# Mutations in a minibinder against a DUF302 domain-containing protein

Target, from a Candidatus Woesearchaeota archaeon: MLQQQQMIEWTKLYIQSKDAFLKEIQNLSQNEEWHLIANLKNGTRRLYLAQEHLNTEILLPKLGTEPVFVIVNNSKQSFNELVDHWNELKTFPKLCIVFVNPDSDLEKKWLIYPYTHDRISDPQSLKLGLKTLFETVRETK

Starting binder, 66 residues: MSAREIIKRMKEKVLRFMEEVKEAFKGDDGNDSDYSMEDLIEIVQSALTYLAGVEKHLLKEEKKRQ

Folding the sequences together gives this model.
Amino acid sequence: MLQQQQMIEWTKLYIQSKDAFLKEIQNLSQNEEWHLIANLKNGTRRLYLAQEHLNTEILLPKLGTEPVFVIVNNSKQSFNELVDHWNELKTFPKLCIVFVNPDSDLEKKWLIYPYTHDRISDPQSLKLGLKTLFETVRETK
Amino acid sequence: MSAREIIKRMKEKVLRFMEEVKEAFKGDDGNDSDYSMEDLIEIVQSALTYLAGVEKHLLKEEKKRQ
Repeated sequence: MLQQQQMIEWTKLYIQSKDAFLKEIQNLSQNEEWHLIANLKNGTRRLYLAQEHLNTEILLPKLGTEPVFVIVNNSKQSFNELVDHWNELKTFPKLCIVFVNPDSDLEKKWLIYPYTHDRISDPQSLKLGLKTLFETVRETK
Repeated sequence: MSAREIIKRMKEKVLRFMEEVKEAFKGDDGNDSDYSMEDLIEIVQSALTYLAGVEKHLLKEEKKRQ
């Protein structure tokens, strides 16, 4: 399981890898509210929060109109939190939750945009679809 | 509703979603999208994995009832 500082370092590499071709990011910064901020050349921001396990009680009050990326360990606790609070999380169009395990011999990450995925989900199959994603990455214990 | 009807409806939702993704990539010339190209690729990959898992499960459950 990654500790918070390790998650921040992983997140920096992830951001840089995604930006390698289009180079939309002007700089990376941080403050007391966000572990990383990608300041884009077009004047907008992407906000990053690292949590060892997904904590919606801390997360939900921070969400607004800017894109937010929450980086969490691929733990069963985080998966259950996602499922249990889906109805609240799906109301934020610009929220992405990234589940990571760099030690996985399978995929190293999976992600979900709850608003977007809810548009293709049926209530009776939601947990099964999410479980399929969860199982693409080795569980963090 | 049968498993096959659920899967058909999910596939129709995916096709509609893909048209929305295509429109988002075109963007407004005077306004950048909230999503980068890499974000949209990741969203599509996530959605397809999600639906493949649901489809596999629903078909397996249907076989159990036969």

The binder meets the target with two helices and their connecting loop. The site combines a largely nonpolar surface around target I120, L126 and L133 with a basic patch around target K18 and R46. All structures and binding effects are computed, not measured. Each variant is built on and compared with the best design so far, called the template.

## E38R + E42F

Binder E38 lies against target K18, while binder E42 forms salt bridges with target K18 and K109 and a hydrogen bond with Y14. The pair is predicted to weaken binding. Neither new side chain can be placed reliably, but removing two acids beside lysines is plausibly unfavorable.

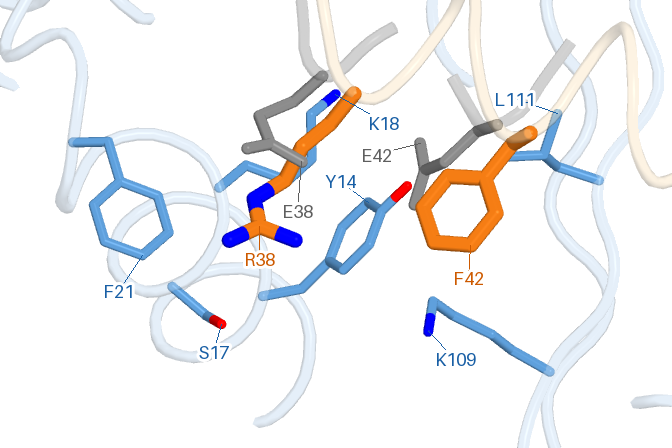
E38R + E42F near target Y14, K18 and K109, with old side chains gray, new ones orange and target residues blue. Here and below, any dashes link polar atoms that lie close in one sampled model; the text goes by what most predictions agree on, which may be fewer bonds.

## A47L

Binder A47, in helix 2, only grazes target H117 and I120. With leucine the modelled interface improves, and the variant becomes the template. L47 rests against both residues, probably filling space that alanine leaves empty.

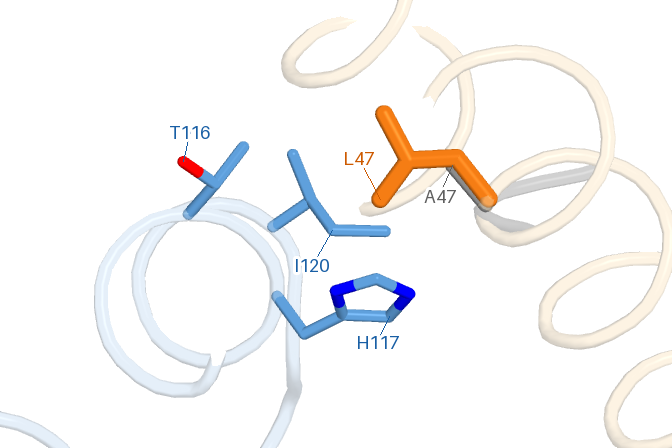
A47L beside target T116, H117 and I120.

## E42F

Binder E42, the partner of target Y14, K18, K109 and L111, now changes alone. The modelled interface deteriorates. Phenylalanine touches target K109 and L111, but this apparently cannot replace the lost salt bridges and hydrogen bond.

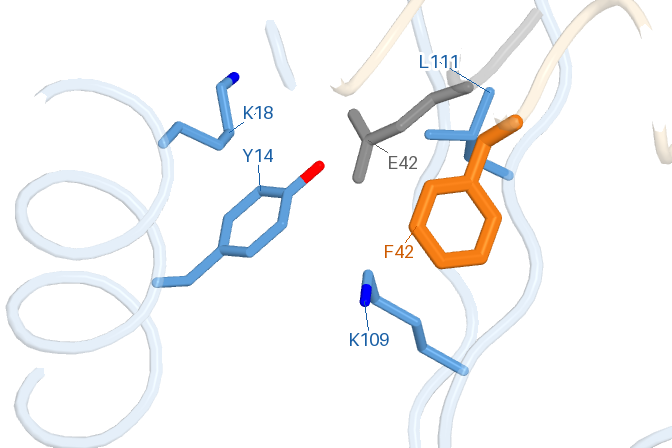
E42F with target Y14, K18, K109 and L111.

## Y50F + H57V

Binder Y50 occupies a pocket lined by target H117, I120, L126, G129 and L133, and binder H57 touches target L128. The mutations are predicted to strengthen binding and are carried forward. Both positions keep their neighbors, and binder L47 also reaches target T116. Less polar side chains may suit this surface, although their contributions cannot be separated.

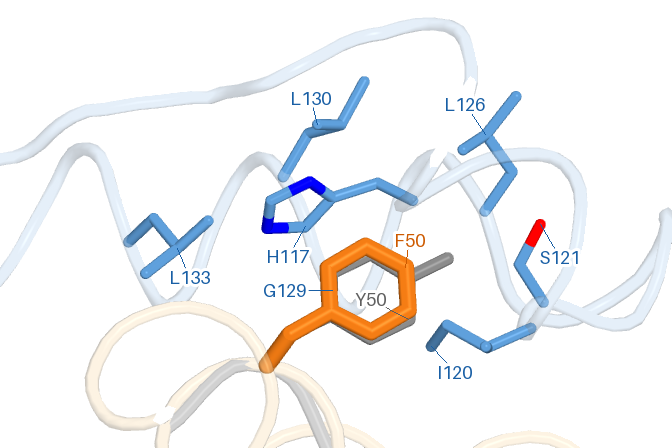
Y50F among target H117, I120, L126 and L133.

## D39E + E42Q

Binder D39 pairs with target K18 and R46, and binder E42 with target K18 and K109. The modelled interface deteriorates sharply. E39 preserves its salt bridges, whereas neutral Q42 keeps the hydrogen bond to target Y14 but loses both lysines. The missing charge is the likelier cause, though neither mutation is isolated.

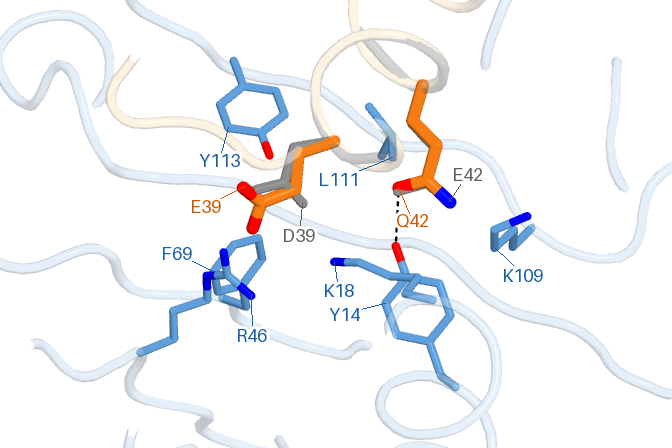
D39E + E42Q near target Y14, K18, R46 and K109.

## E20Y + S46L

Binder E20 forms a salt bridge with target R119, and binder S46 hydrogen-bonds to target H117 and the L111 backbone. Predicted binding is much weaker. The new side chains have no dependable modelled position, so contacts cannot explain the result; lost charge pairing and crowding at position 46 are both possible.

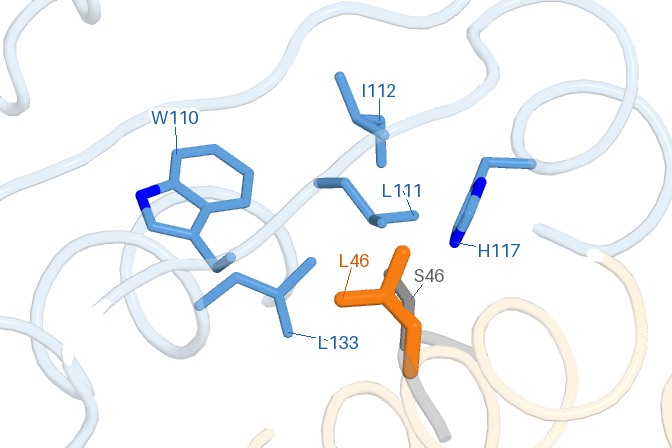
S46L beside target L111, I112 and H117.

## E42I

Isoleucine replaces binder E42, which engages target Y14, K18, K109 and L111. The mutation is predicted to weaken binding greatly. Only the L111 contact survives. Together with the phenylalanine and glutamine variants, this suggests that the position needs a negative charge.

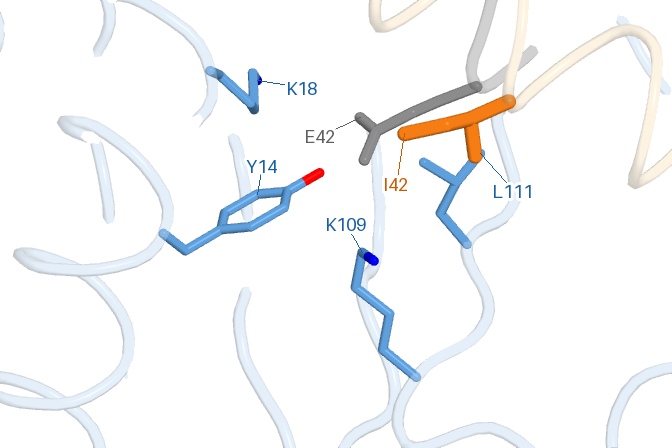
E42I with target Y14, K18, K109 and L111.

## V14I + Y35L + G53E

Binder V14 touches target I120, binder loop residue Y35 lies on target Y113, and binder G53 skims target T132. The modelled interface improves, and all three mutations enter the template. I14 stays on target I120, L35 shifts to target P67 and K94, and E53 meets target T132 and T136. Binder S36 also gains hydrogen bonds to target E24 and R46. Either a resettled loop or added helix contact could account for the gain.

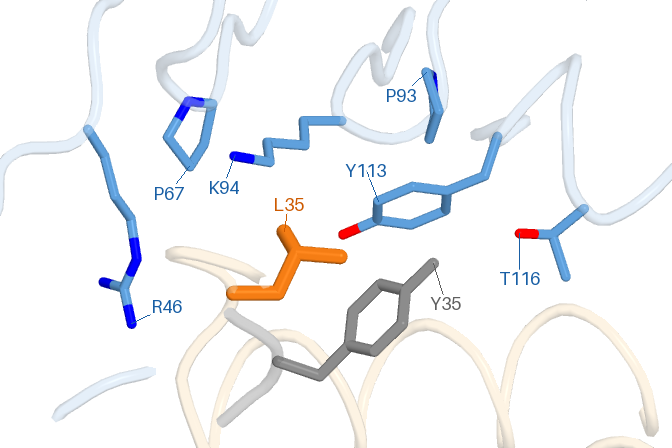
Y35L near target P67, K94 and Y113.

## E38S

Binder E38 now pairs with target R46 but also sits near the acidic target residues D19 and E24. Predicted binding is essentially unchanged, so the template stands. Serine gives up the salt bridge, avoids the like charges and adds a hydrogen bond to E24, effects that may cancel.

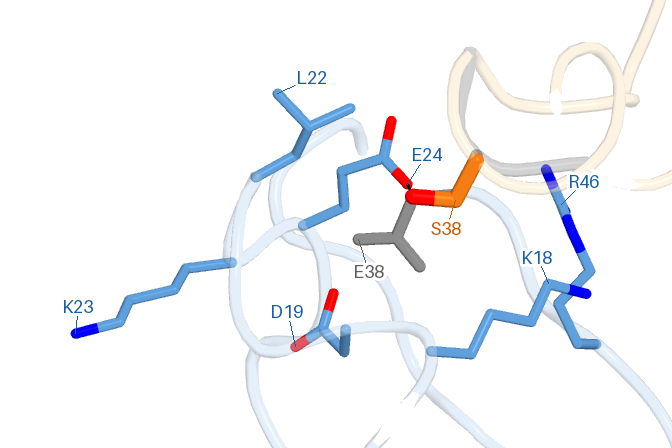
E38S among target K18, D19, E24 and R46.

## F50N

Binder F50 fills the pocket between target I112, H117, I120, L126, G129 and L133. With asparagine, the modelled interface deteriorates severely. Contacts with I112, I120 and L126 disappear, and the small polar amide is probably a poor match for these hydrophobic walls.

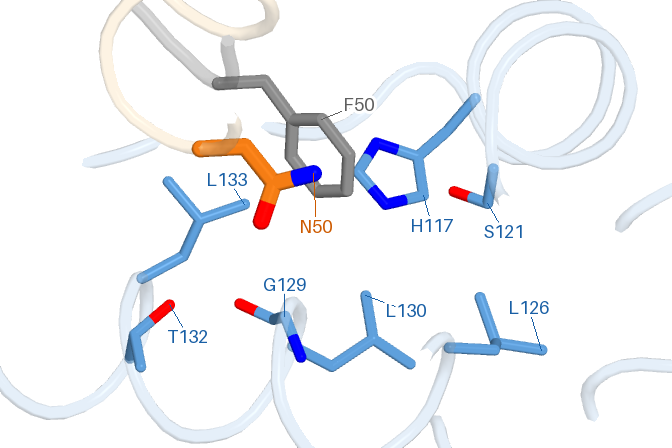
F50N with target H117, L126, G129 and L133.

## D39G

Binder D39 makes salt bridges to target K18 and R46. Removing its side chain is predicted to weaken binding. Glycine only brushes target R46 and Y113. The lost charge pairing is a likely cause, and glycine may also loosen the start of helix 2.

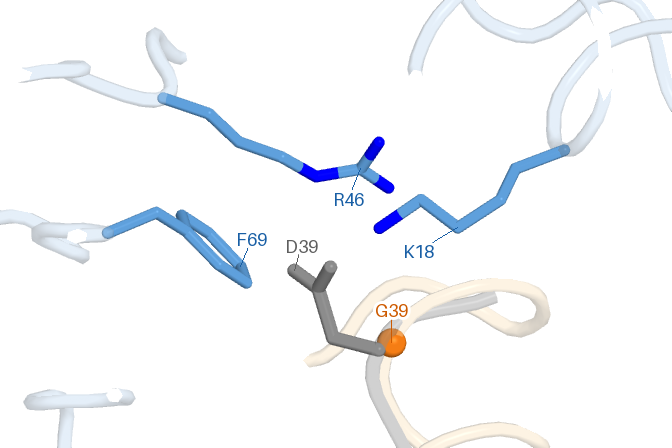
D39G beside target K18, R46 and F69.

## F17V

Binder F17, in helix 1, leans on target T116. The modelled interface improves, making this variant the template. Valine touches target T116, R119 and I120, while binder V21, A24 and F25 gain contacts with target T116, P93 and K94, respectively. The smaller residue seems to let helix 1 settle closer, outweighing contacts lost by the binder loop.

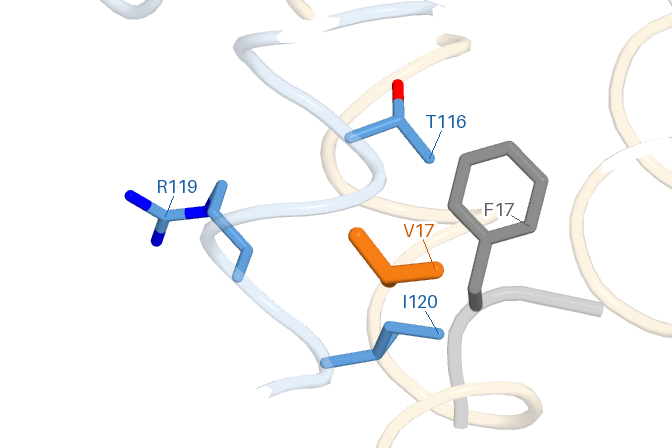
F17V with target T116, R119 and I120.

## K13R + S33L + S46A

Binder K13 touches target I120, binder S33 has no stable partner, and binder S46 makes a backbone hydrogen bond to target H117. The modelled interface is about as good as before, and the mutations are not kept. R13 adds a salt bridge to target D122 and a hydrogen bond to the S121 backbone, A46 meets target Y113, and L33 stays free. Contacts lost at binder F50 and V54 may offset these gains.

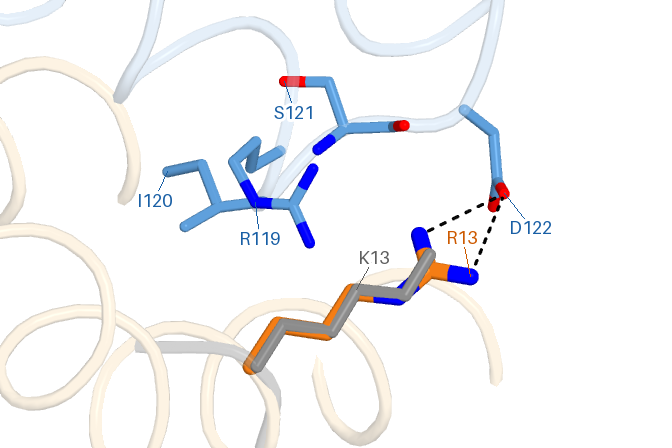
K13R near target I120, S121 and D122.

## S33L + E38S + I43L

Binder S33 makes no lasting contact, binder E38 adjoins target D19, L22 and E24, and binder I43 rests on target Y113. The combination is predicted to weaken binding. L33 remains unengaged, S38 hydrogen-bonds to target E24 and the K18 backbone, and L43 adds target T116. Because the first two mutations appeared in neutral variants, I43L is the main suspect.

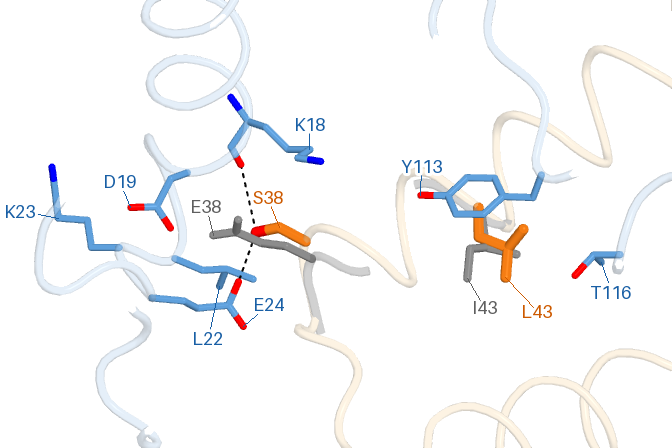
E38S + I43L with target K18, E24, Y113 and T116.

## S33L + S36D + K56R

Binder S36 hydrogen-bonds to target E24, while binder S33 and K56 lack consistent partners. The modelled interface deteriorates. D36 gains a salt bridge to target R46 but puts negative charge beside E24, which loses its hydrogen bonds to the binder backbone at positions 37 and 38. Repulsion is a plausible cause, since L33 stays free and R56 hardly reaches target T132.

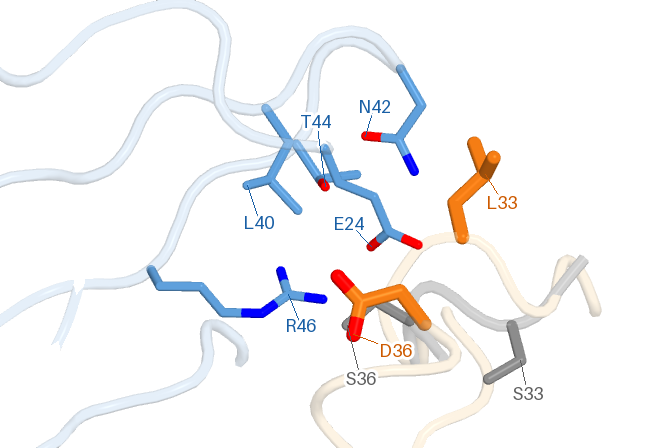
S33L + S36D near target E24, T44 and R46.

## I43L

Binder I43, which contacts target Y113, here changes alone. Predicted binding weakens. Leucine keeps Y113 and adds target T116, so the contacts offer no clear explanation. Both variants carrying it fare worse, suggesting that isoleucine's shape fits better.

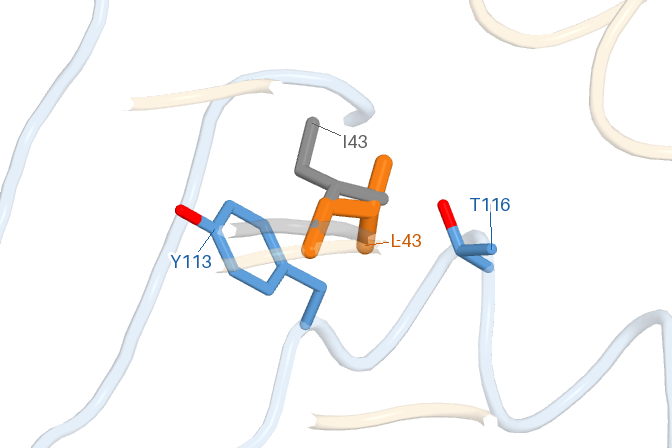
I43L beside target Y113 and T116.

## I6T

Binder I6 makes only glancing contact with target Q124 and S125. Threonine leaves predicted binding about level and is not adopted. It just reaches S125, consistent with a peripheral position that contributes little.

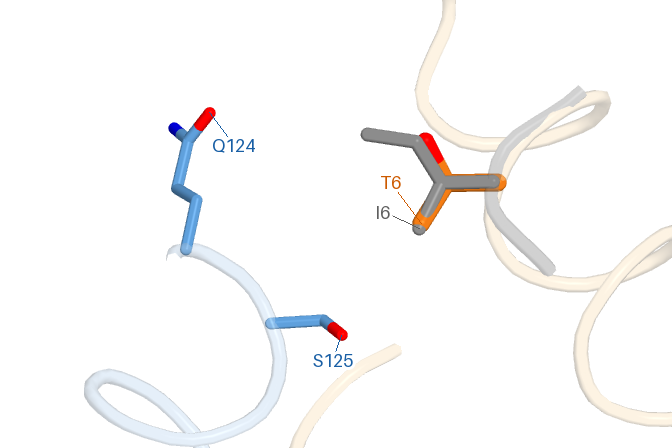
I6T near target Q124 and S125.

## M37H

Binder M37 lies against target L22, and its backbone hydrogen-bonds to target E24. The modelled interface holds steady, and the template is retained. Histidine keeps the backbone bond and trades the L22 contact for another hydrogen bond to E24, apparently an even exchange.

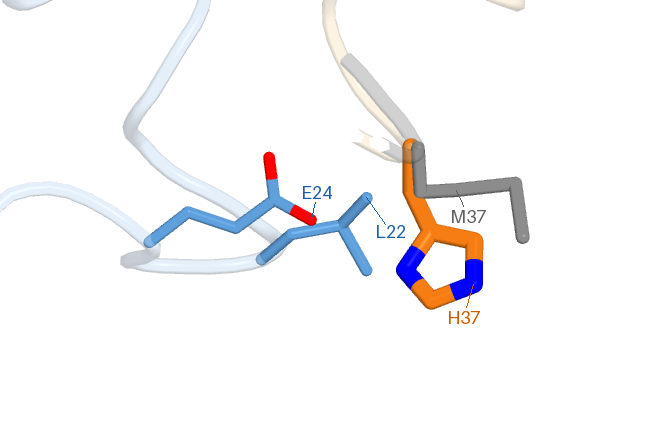
M37H with target L22 and E24.

## The final design

The best design is the F17V variant, which carries V14I + F17V + Y35L + A47L + Y50F + G53E + H57V. Its interface is modelled with confidence, and its predicted binding is far stronger than that of the starting binder.

Final sequence: MSAREIIKRMKEKILRVMEEVKEAFKGDDGNDSDLSMEDLIEIVQSLLTFLAEVEKVLLKEEKKRQ

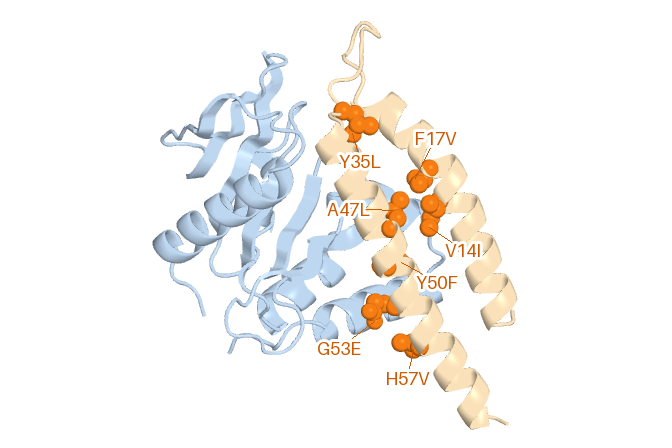
The final complex, with the target pale blue, the binder pale orange and mutated side chains as orange spheres.

## What this target wants from a binder

The predictions favor a hydrophobic center on helix 2, with binder L47 against target H117 and I120 and binder F50 in the pocket toward target L126 and L133. They also favor acids at binder positions 39 and 42, facing target R46 and K18. Isoleucine is preferred to leucine at binder position 43, over target Y113, and compact valine to phenylalanine at position 17, where helix 1 approaches target T116.

The predictions disfavor uncharged residues at binder positions 39 and 42, a small polar residue at 50 and, less certainly, an acid at 36 beside target E24. The E20Y + S46L pair is also best avoided. Binder positions 6, 37 and 38 tolerate the polar substitutions tried, without a predicted gain.